# Fitting a minibinder to a Citrobacter glycosyltransferase

A phenylalanine on one of the target's strands sits at the heart of this site, covered by greasy side chains from the starting binder. The target is a family 2 glycosyltransferase from Citrobacter, possibly just one domain of it, and the binder has 71 residues. The structures here are all models, so every effect on binding is predicted rather than measured.

Target sequence: MDTPFLLSVIIPCYNCQDYIYECLQSVSSQIDDSVEIIVINDGSTDNSLKEIELFISENKNKSIKLITQTNQGVSAARNTGIDVCSGKYLAFLDGDDLWDSTFWEKINPTLVMLPTY

Starting binder: RKKSFPFNFFIFPLDPEQAEEKKEMIKEVLEFLEEKIEEEELSPEEILELAKEFIKENNMSDLPIFFFAEQ

Folding the sequences together gives this model.
């Protein structure tokens, strides 16, 4: 029947205090309960972690996982996200970037057309 | 050019029955592409072609990649 999630969005974050809240908002505002967000805080030394935690506290109705690790670079951060994701599909979004406002609208039909099992 | 990395446009299928195998393939593809992007400036289309070539060369034909350009 249903899998837990259709899409996992992996968001690596390193020193993105000025961007990460808006990044998360650009995803959260478009998605439904079929999407999980996985944020990897790659050892940020600025207020990135605080911004992520604030977003999560204000968006408890969304499935958001936060993993903090020592700084190892964006490839390692993405790999951490890959290891913990459970969606049928996997997407990446850097923490200082935004989904275009029609991004989910464009990809959702493609993902739904594929058989669940 | 604030995001010189095109992974924001790629969607990878994880198929629940083969999720762990697909995860490892994705890691290999991303690692390869990260190396190439560090060596030279590549267009999103060039990066997609490199990914397809890497997949073919490493017998990962079961890993389709969906690419969605922002423009």
């Amino acid at each position: 029947m249903d899998t837990p999630f259709l899409l996992s969005v992996i968001i690596p974050c390193y020193n993105c205090q000025d961007y990460i809240y808006e990044c998360l908002q650009s995803v959260s505002s478009q998605i439904d309960d079929s999407v999980e967000i996985i944020v990897i805080n790659d050892g940020s030394t600025d207020n990135s972690l605080k911004e992520i935690e604030l977003f999560i506290s204000e968006n408890k109705n969304k499935s958001i996982k936060l993993i903090t690790q020592t700084n190892q670079g964006v490839s390692a951060a993405r790999n951490t996200g890959i290891d913990v994701c459970s969606g049928k599909y996997l997407a990446f979004l850097d923490g200082d970037d935004l989904w275009d406002s029609t991004f989910w609208e464009k990809i959702n039909p493609t993902l739904v057309m594929l058989p669940t099992y | 050019r604030k995001k010189s990395f095109p992974f924001n446009f790629f969607i990878f299928p994880l198929d629940p029955e083969q999720a762990e195998e697909k995860k490892e393939m994705i890691k290999e593809v991303l690692e390869f592409l990260e190396e190439k992007i560090e060596e030279e400036e590549l267009s999103p289309e060039e990066i997609l072609e490199l990914a397809k070539e890497f997949i073919k060369e490493n017998n990962m034909s079961d890993l389709p990649i969906f690419f969605f350009a922002e423009q």

That phenylalanine is the target's Phe92. Beside it, the binder's strand pairs with the backbone of target Leu90 and Lys88, while its first helix lies along the target helix bearing Arg78, Ile82 and Asp83. Each round makes two swaps in the incumbent, the best binder so far.

1. What does A19R/E70Q do at two positions with no steady hold on the target? It comes out ahead in the prediction and becomes the incumbent. Arg19 reaches from the binder's first helix to hydrogen-bond with the backbone of target Cys85 and Gly87 and rest against Ser86. Gln70 only grazes the target. Arginine suits exposed backbone carbonyls, making it the likelier contributor, though neither swap is tested alone.

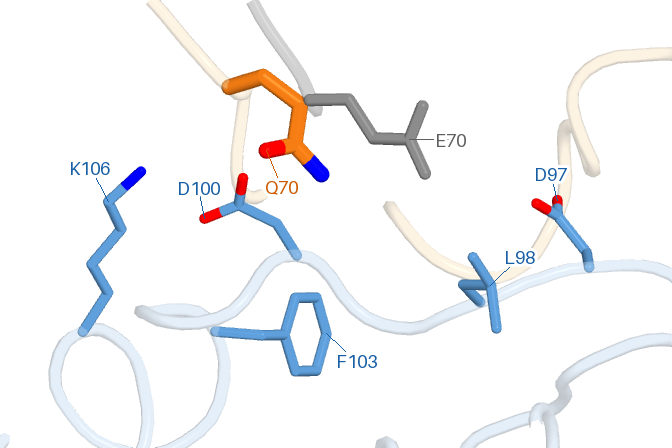
E70Q beside target Asp100, Phe103 and Lys106, with the old side chain gray, the new one orange and target residues blue. Dashes in these pictures mark polar contacts in a single prediction; the discussion ignores those that don't recur across predictions.

2. How about L14F/E34R, where Leu14 touches target Leu90 and pairs with Lys88, and Glu34 meets Val74 and forms a salt bridge with Arg78? The pair falls behind in the prediction. Phe14 keeps the old contacts and adds target Cys85, but Arg34 has only a hydrogen bond to Ser75. Trading a salt bridge for a like charge near Arg78 is the probable cost.

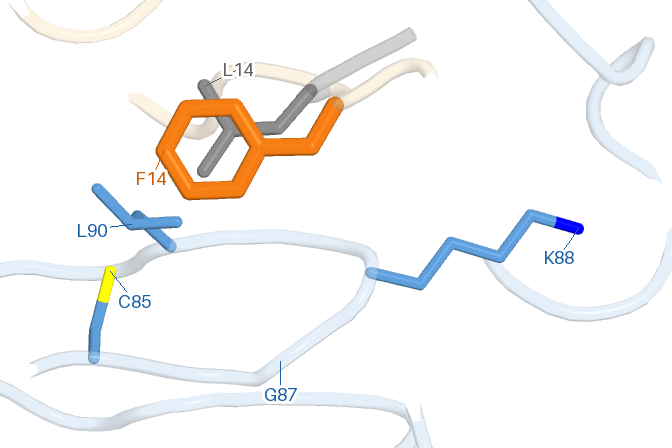
L14F with target Cys85, Lys88 and Leu90.

3. Does S4K/F5V matter, given that loop residue Ser4 brushes target Asp97 and the backbone of Phe5 hydrogen-bonds to it? The prediction comes out level, so the incumbent stays. Lys4 finds no steady partner and Val5 just skims target Asp94, suggesting that this stretch contributes little.

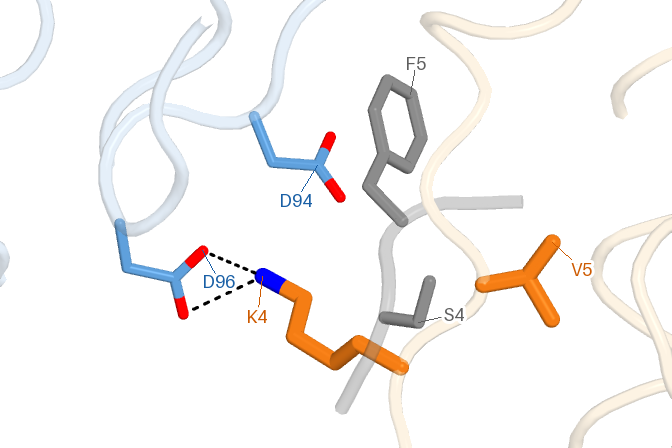
S4K/F5V near target Asp94 and Asp96, with the old binder laid onto the new pose.

4. What of S4H/P16L, replacing loop residues that lightly touch target Asp97 and Thr116, respectively? The predicted result is a tie, and neither swap is kept. His4 hydrogen-bonds to Asp97 and Leu16 meets the target's Met1. Contacts at such exposed edges may be too loose to count.

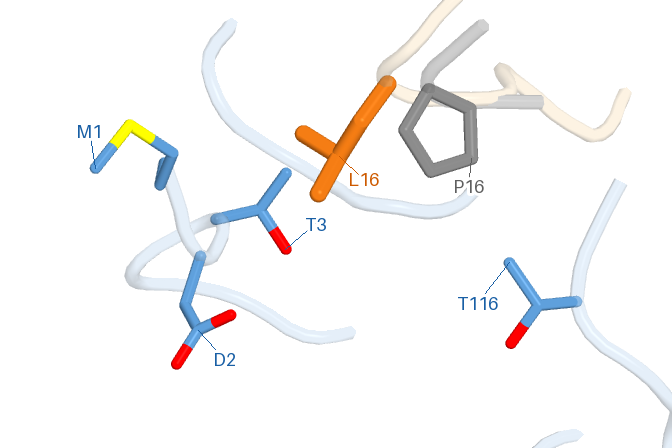
P16L near target Met1, Asp2, Thr3 and Thr116.

5. What happens with F7L/P64R, when Phe7 leans on target Arg78 and Pro64 has no steady partner? This design comes out ahead in the prediction and takes over. Leu7 still meets Arg78, so a ring seems unnecessary there. Arg64 hydrogen-bonds to the backbone of Tyr117, the last residue of the target sequence, and the binder's Ile11 gains target Ile107 and Leu111 while leaving Ala91. The new anchor or the repacking could be responsible.

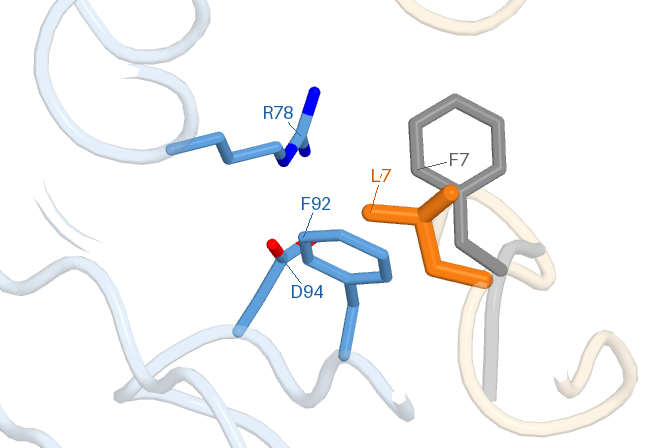
F7L with target Arg78, Phe92 and Asp94.

6. And K22M/D62G, which replaces two charged residues lacking steady target contacts? It moves ahead in the prediction and is the new incumbent. Met22, on the first helix, settles against target Tyr117, the backbone of Gly62 hydrogen-bonds to that residue, and the binder's Pro13 now touches it too. Methionine is a good partner for an aromatic ring, and enclosing the tyrosine plausibly explains the gain.

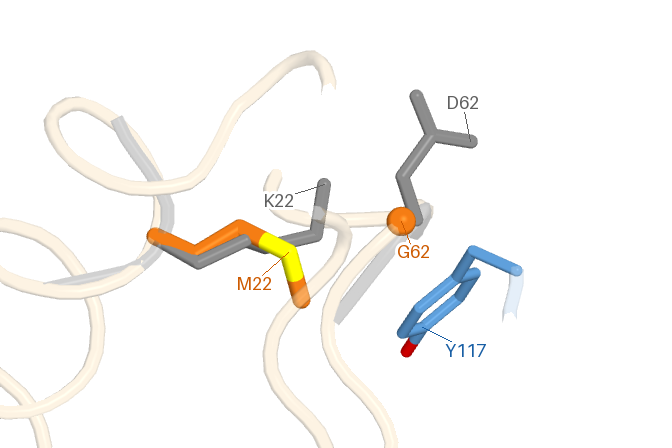
K22M/D62G around target Tyr117.

7. How does P13E/I26T fare, with strand residue Pro13 against target Tyr89 and Tyr117, and helix residue Ile26 on Phe92? It comes out behind in the prediction. Glu13 keeps Tyr89 but loses Tyr117, and Thr26 hardly reaches Phe92. Both swaps put polar groups against aromatic surface, so either could be at fault.

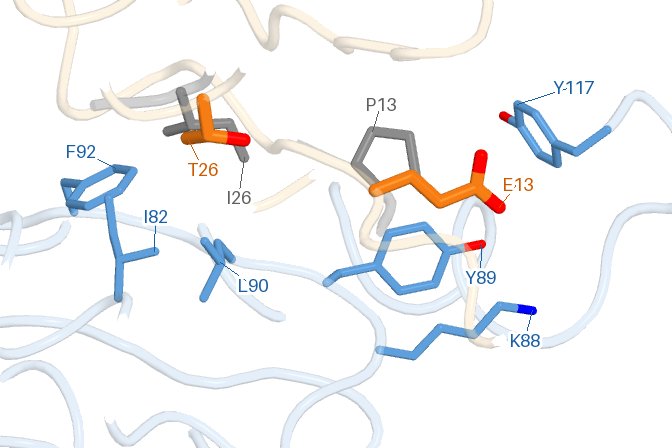
P13E/I26T with target Ile82, Tyr89, Leu90, Phe92 and Tyr117.

8. What about P13E/I55K, pairing the same change between those tyrosines with one at second-helix residue Ile55, which has no steady target contact? Again the prediction puts it behind. Lys55 stays clear of the target, while Glu13 and the binder's Asp15 both lose Tyr117. That points toward the glutamate, although Lys55 might disturb the binder's own fold.

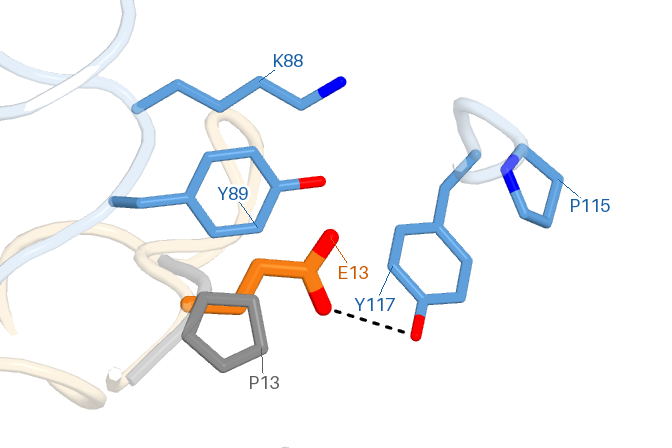
P13E with target Tyr89, Pro115 and Tyr117.

9. What do tyrosines do in F5Y/M22Y, where Phe5 now touches target Arg78 and Asp94, and Met22 touches Tyr117? The design comes out even in the prediction and is not adopted. Tyr5 keeps Arg78 and Tyr22 keeps Tyr117. Position 22 seems to accept either a ring or a flexible nonpolar chain.

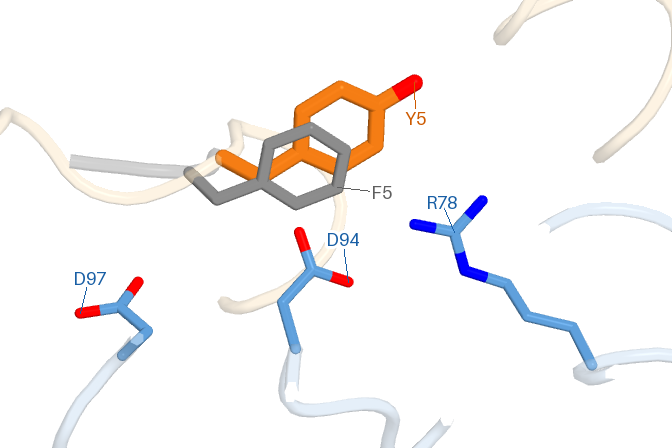
F5Y near target Arg78, Asp94 and Asp97.

10. Can the first helix trade its lysines in K23L/K27F? Lys23 hydrogen-bonds to the backbone of target Ile82, Asp83 and Cys85, while Lys27 lies on Asn79 and Ile82 and forms a salt bridge with Asp83. The variant lands behind in the prediction. Leu23 touches Ile82 and Phe27 touches Ser75 and Asn79, but the hydrogen bonds and bridge are gone. This end of the target's helix apparently prefers positive charge.

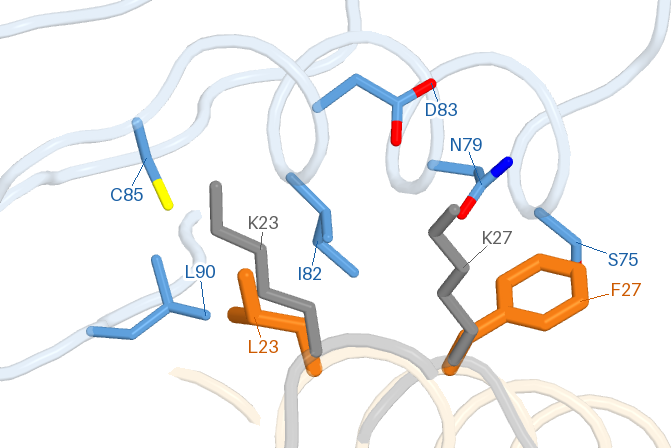
K23L/K27F with target Ser75, Asn79, Ile82, Asp83 and Cys85.

11. What follows from P13E/R19V, which changes the proline between the target's tyrosines and the arginine holding its Cys85–Gly87 loop? It comes out behind in the prediction. Glu13 again misses Tyr117, and Val19, short and unable to donate side-chain hydrogen bonds, makes no steady contact. Both losses may matter.

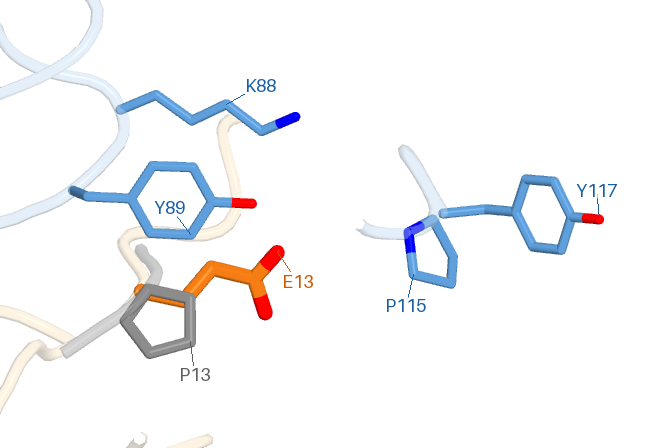
P13E with target Lys88, Tyr89 and Tyr117.

12. How does I11L/P16A go, with strand residue Ile11 touching target Tyr89 and Ile107, and Pro16 now against Tyr117? The prediction places it behind the incumbent. Leu11 exchanges Tyr89 for Ala91, Ala16 has no steady contact, and the binder's Pro13 and Asp15 lose Tyr117. Isoleucine's preference for strands and proline's stiffness may both help hold this segment in place.

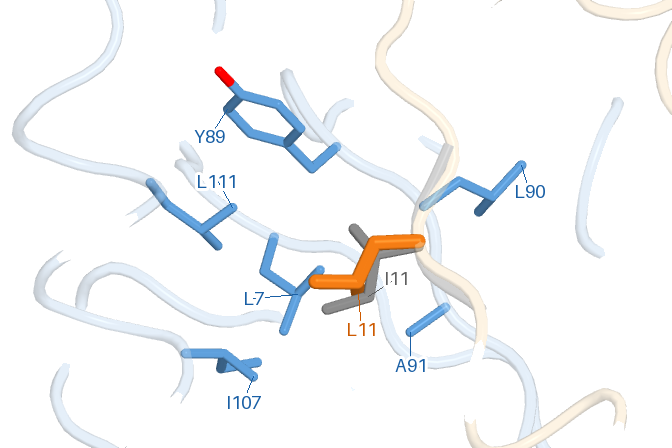
I11L among target Tyr89, Ala91, Ile107 and Leu111.

13. What comes of R19K/L30I, given Arg19's bonds to target Cys85 and Gly87 and Leu30's seat on Phe92? This pair trails in the prediction. Ile30 still touches Phe92, but Lys19 bonds only to the backbone of Ser86. Arginine's broad, forked tip probably spans this loop better, though isoleucine may also suit the binder's helix less well.

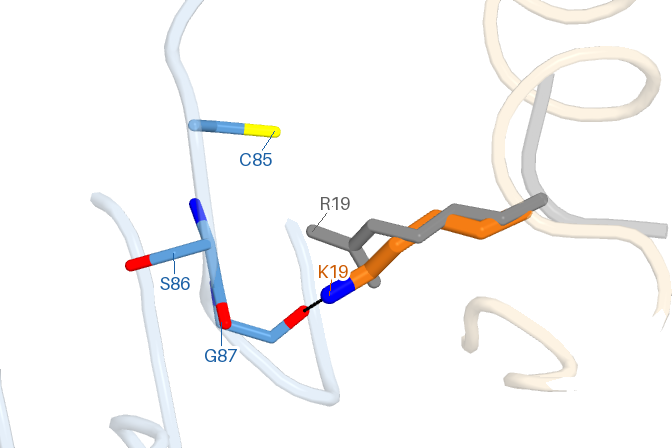
R19K beside target Cys85, Ser86 and Gly87.

14. What about R64Y/F68H, in the loop where Arg64 rests on target Tyr117 and Phe68 on Ile107 and Thr110? It comes out far behind in the prediction. Tyr64 only skims target Tyr89 and Pro115, and His68 lies against Phe103, Lys106 and Ile107. The binder's Pro13, Pro16 and Met22 all lose Tyr117. That unraveling, along with a more polar ring on Ile107, may explain the large drop.

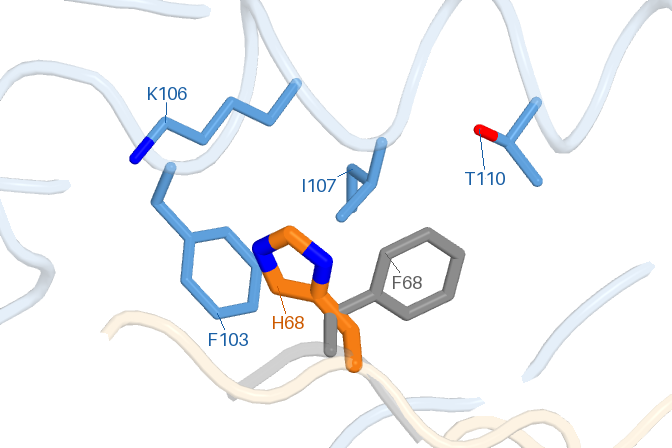
F68H with target Phe103, Lys106, Ile107 and Thr110.

15. How does R1Y/L30P play out, with Arg1 touching the target's Tyr19 and Leu30 covering Phe92? It finishes behind in the prediction. Tyr1 adds target Leu98 and a hydrogen bond to Tyr19's backbone, and Pro30 touches Arg78 and Phe92. The contacts alone don't explain the loss, but a proline within the binder's helix likely strains it.

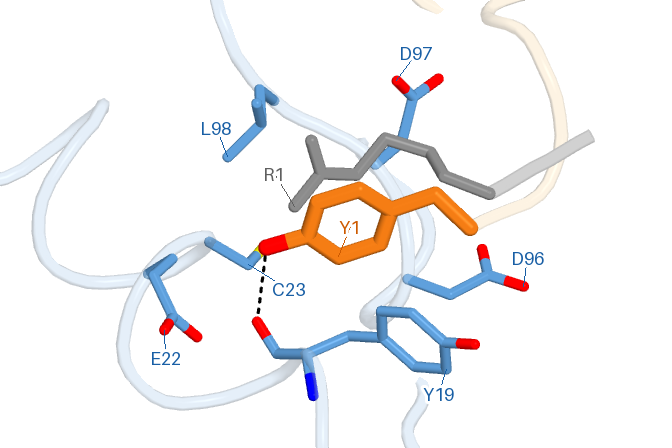
R1Y near target Tyr19, Asp96, Asp97 and Leu98.

16. And F5I/F12P, where Phe5 touches target Arg78 and Asp94, and Phe12 both pairs with Leu90's backbone and meets Phe92? The design ends up far behind in the prediction. The pose shifts: Pro12 moves to target Tyr117, the binder's Phe9 takes over Leu90 and Phe92, and Ile5 makes only glancing contact. Proline has no backbone NH for strand pairing, and position 5 has tolerated other swaps, so F12P is the likely cause.

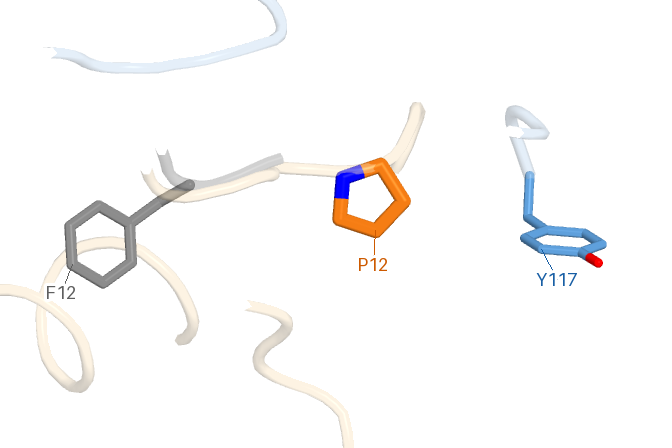
F12P near target Tyr117, with the old binder laid onto the new pose.

17. What does R1H/Q70M change at the binder's ends, where Arg1 touches target Tyr19 and Gln70 now touches Asp100 and Phe103? The prediction is essentially unchanged, and the incumbent stays. His1 has no steady contact and Met70 rests on target Lys106, suggesting that both ends are forgiving.

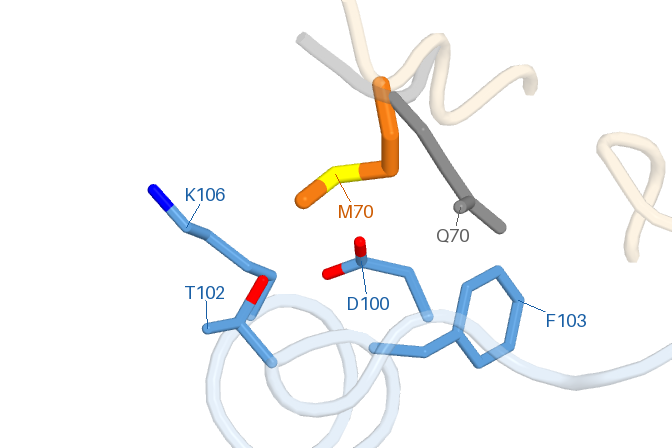
Q70M with target Asp100, Phe103 and Lys106.

The best design is the incumbent from round 6, carrying F7L/A19R/K22M/D62G/P64R/E70Q. It comes out far ahead of the start in the prediction, with a confidently modeled interface.

Final binder: RKKSFPLNFFIFPLDPEQREEMKEMIKEVLEFLEEKIEEEELSPEEILELAKEFIKENNMSGLRIFFFAQQ

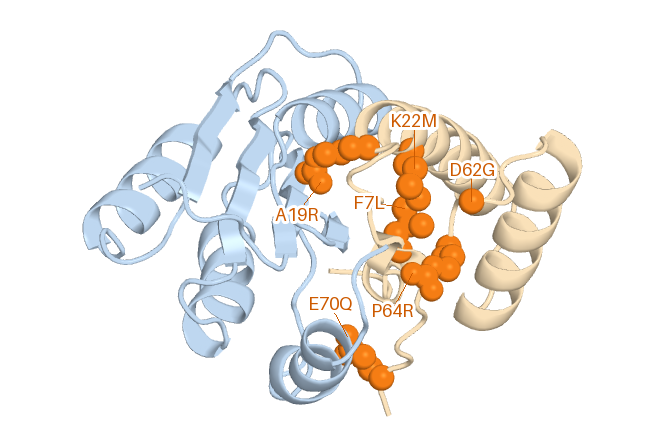
The final complex, with the target pale blue, the binder pale orange and side chains that differ from the start as orange spheres.

So what does this target want? With the caveat that swaps always came in pairs, the predictions favor a strand paired to target Leu90 and Lys88 through binder Phe12 and Leu14. They favor nonpolar cover around it: Phe12, Ile26 and Leu30 on target Phe92, Ile11 and Pro13 on Tyr89, and Phe68 on Ile107. Target Tyr117 does best surrounded by binder Pro13, Pro16, Arg64, the backbone of Gly62, and methionine or tyrosine at 22.

Along the binder's first helix, the predictions favor arginine at 19 and lysine at 23 for the target's exposed backbone, lysine at 27 for Asp83, and glutamate at 34 for Arg78. Binder positions 1, 4, 5 and 70 look tolerant. The changes to avoid are proline at 12 or 30, glutamate at 13, polar groups on the nonpolar core, and removing or reversing the helix's matched charges.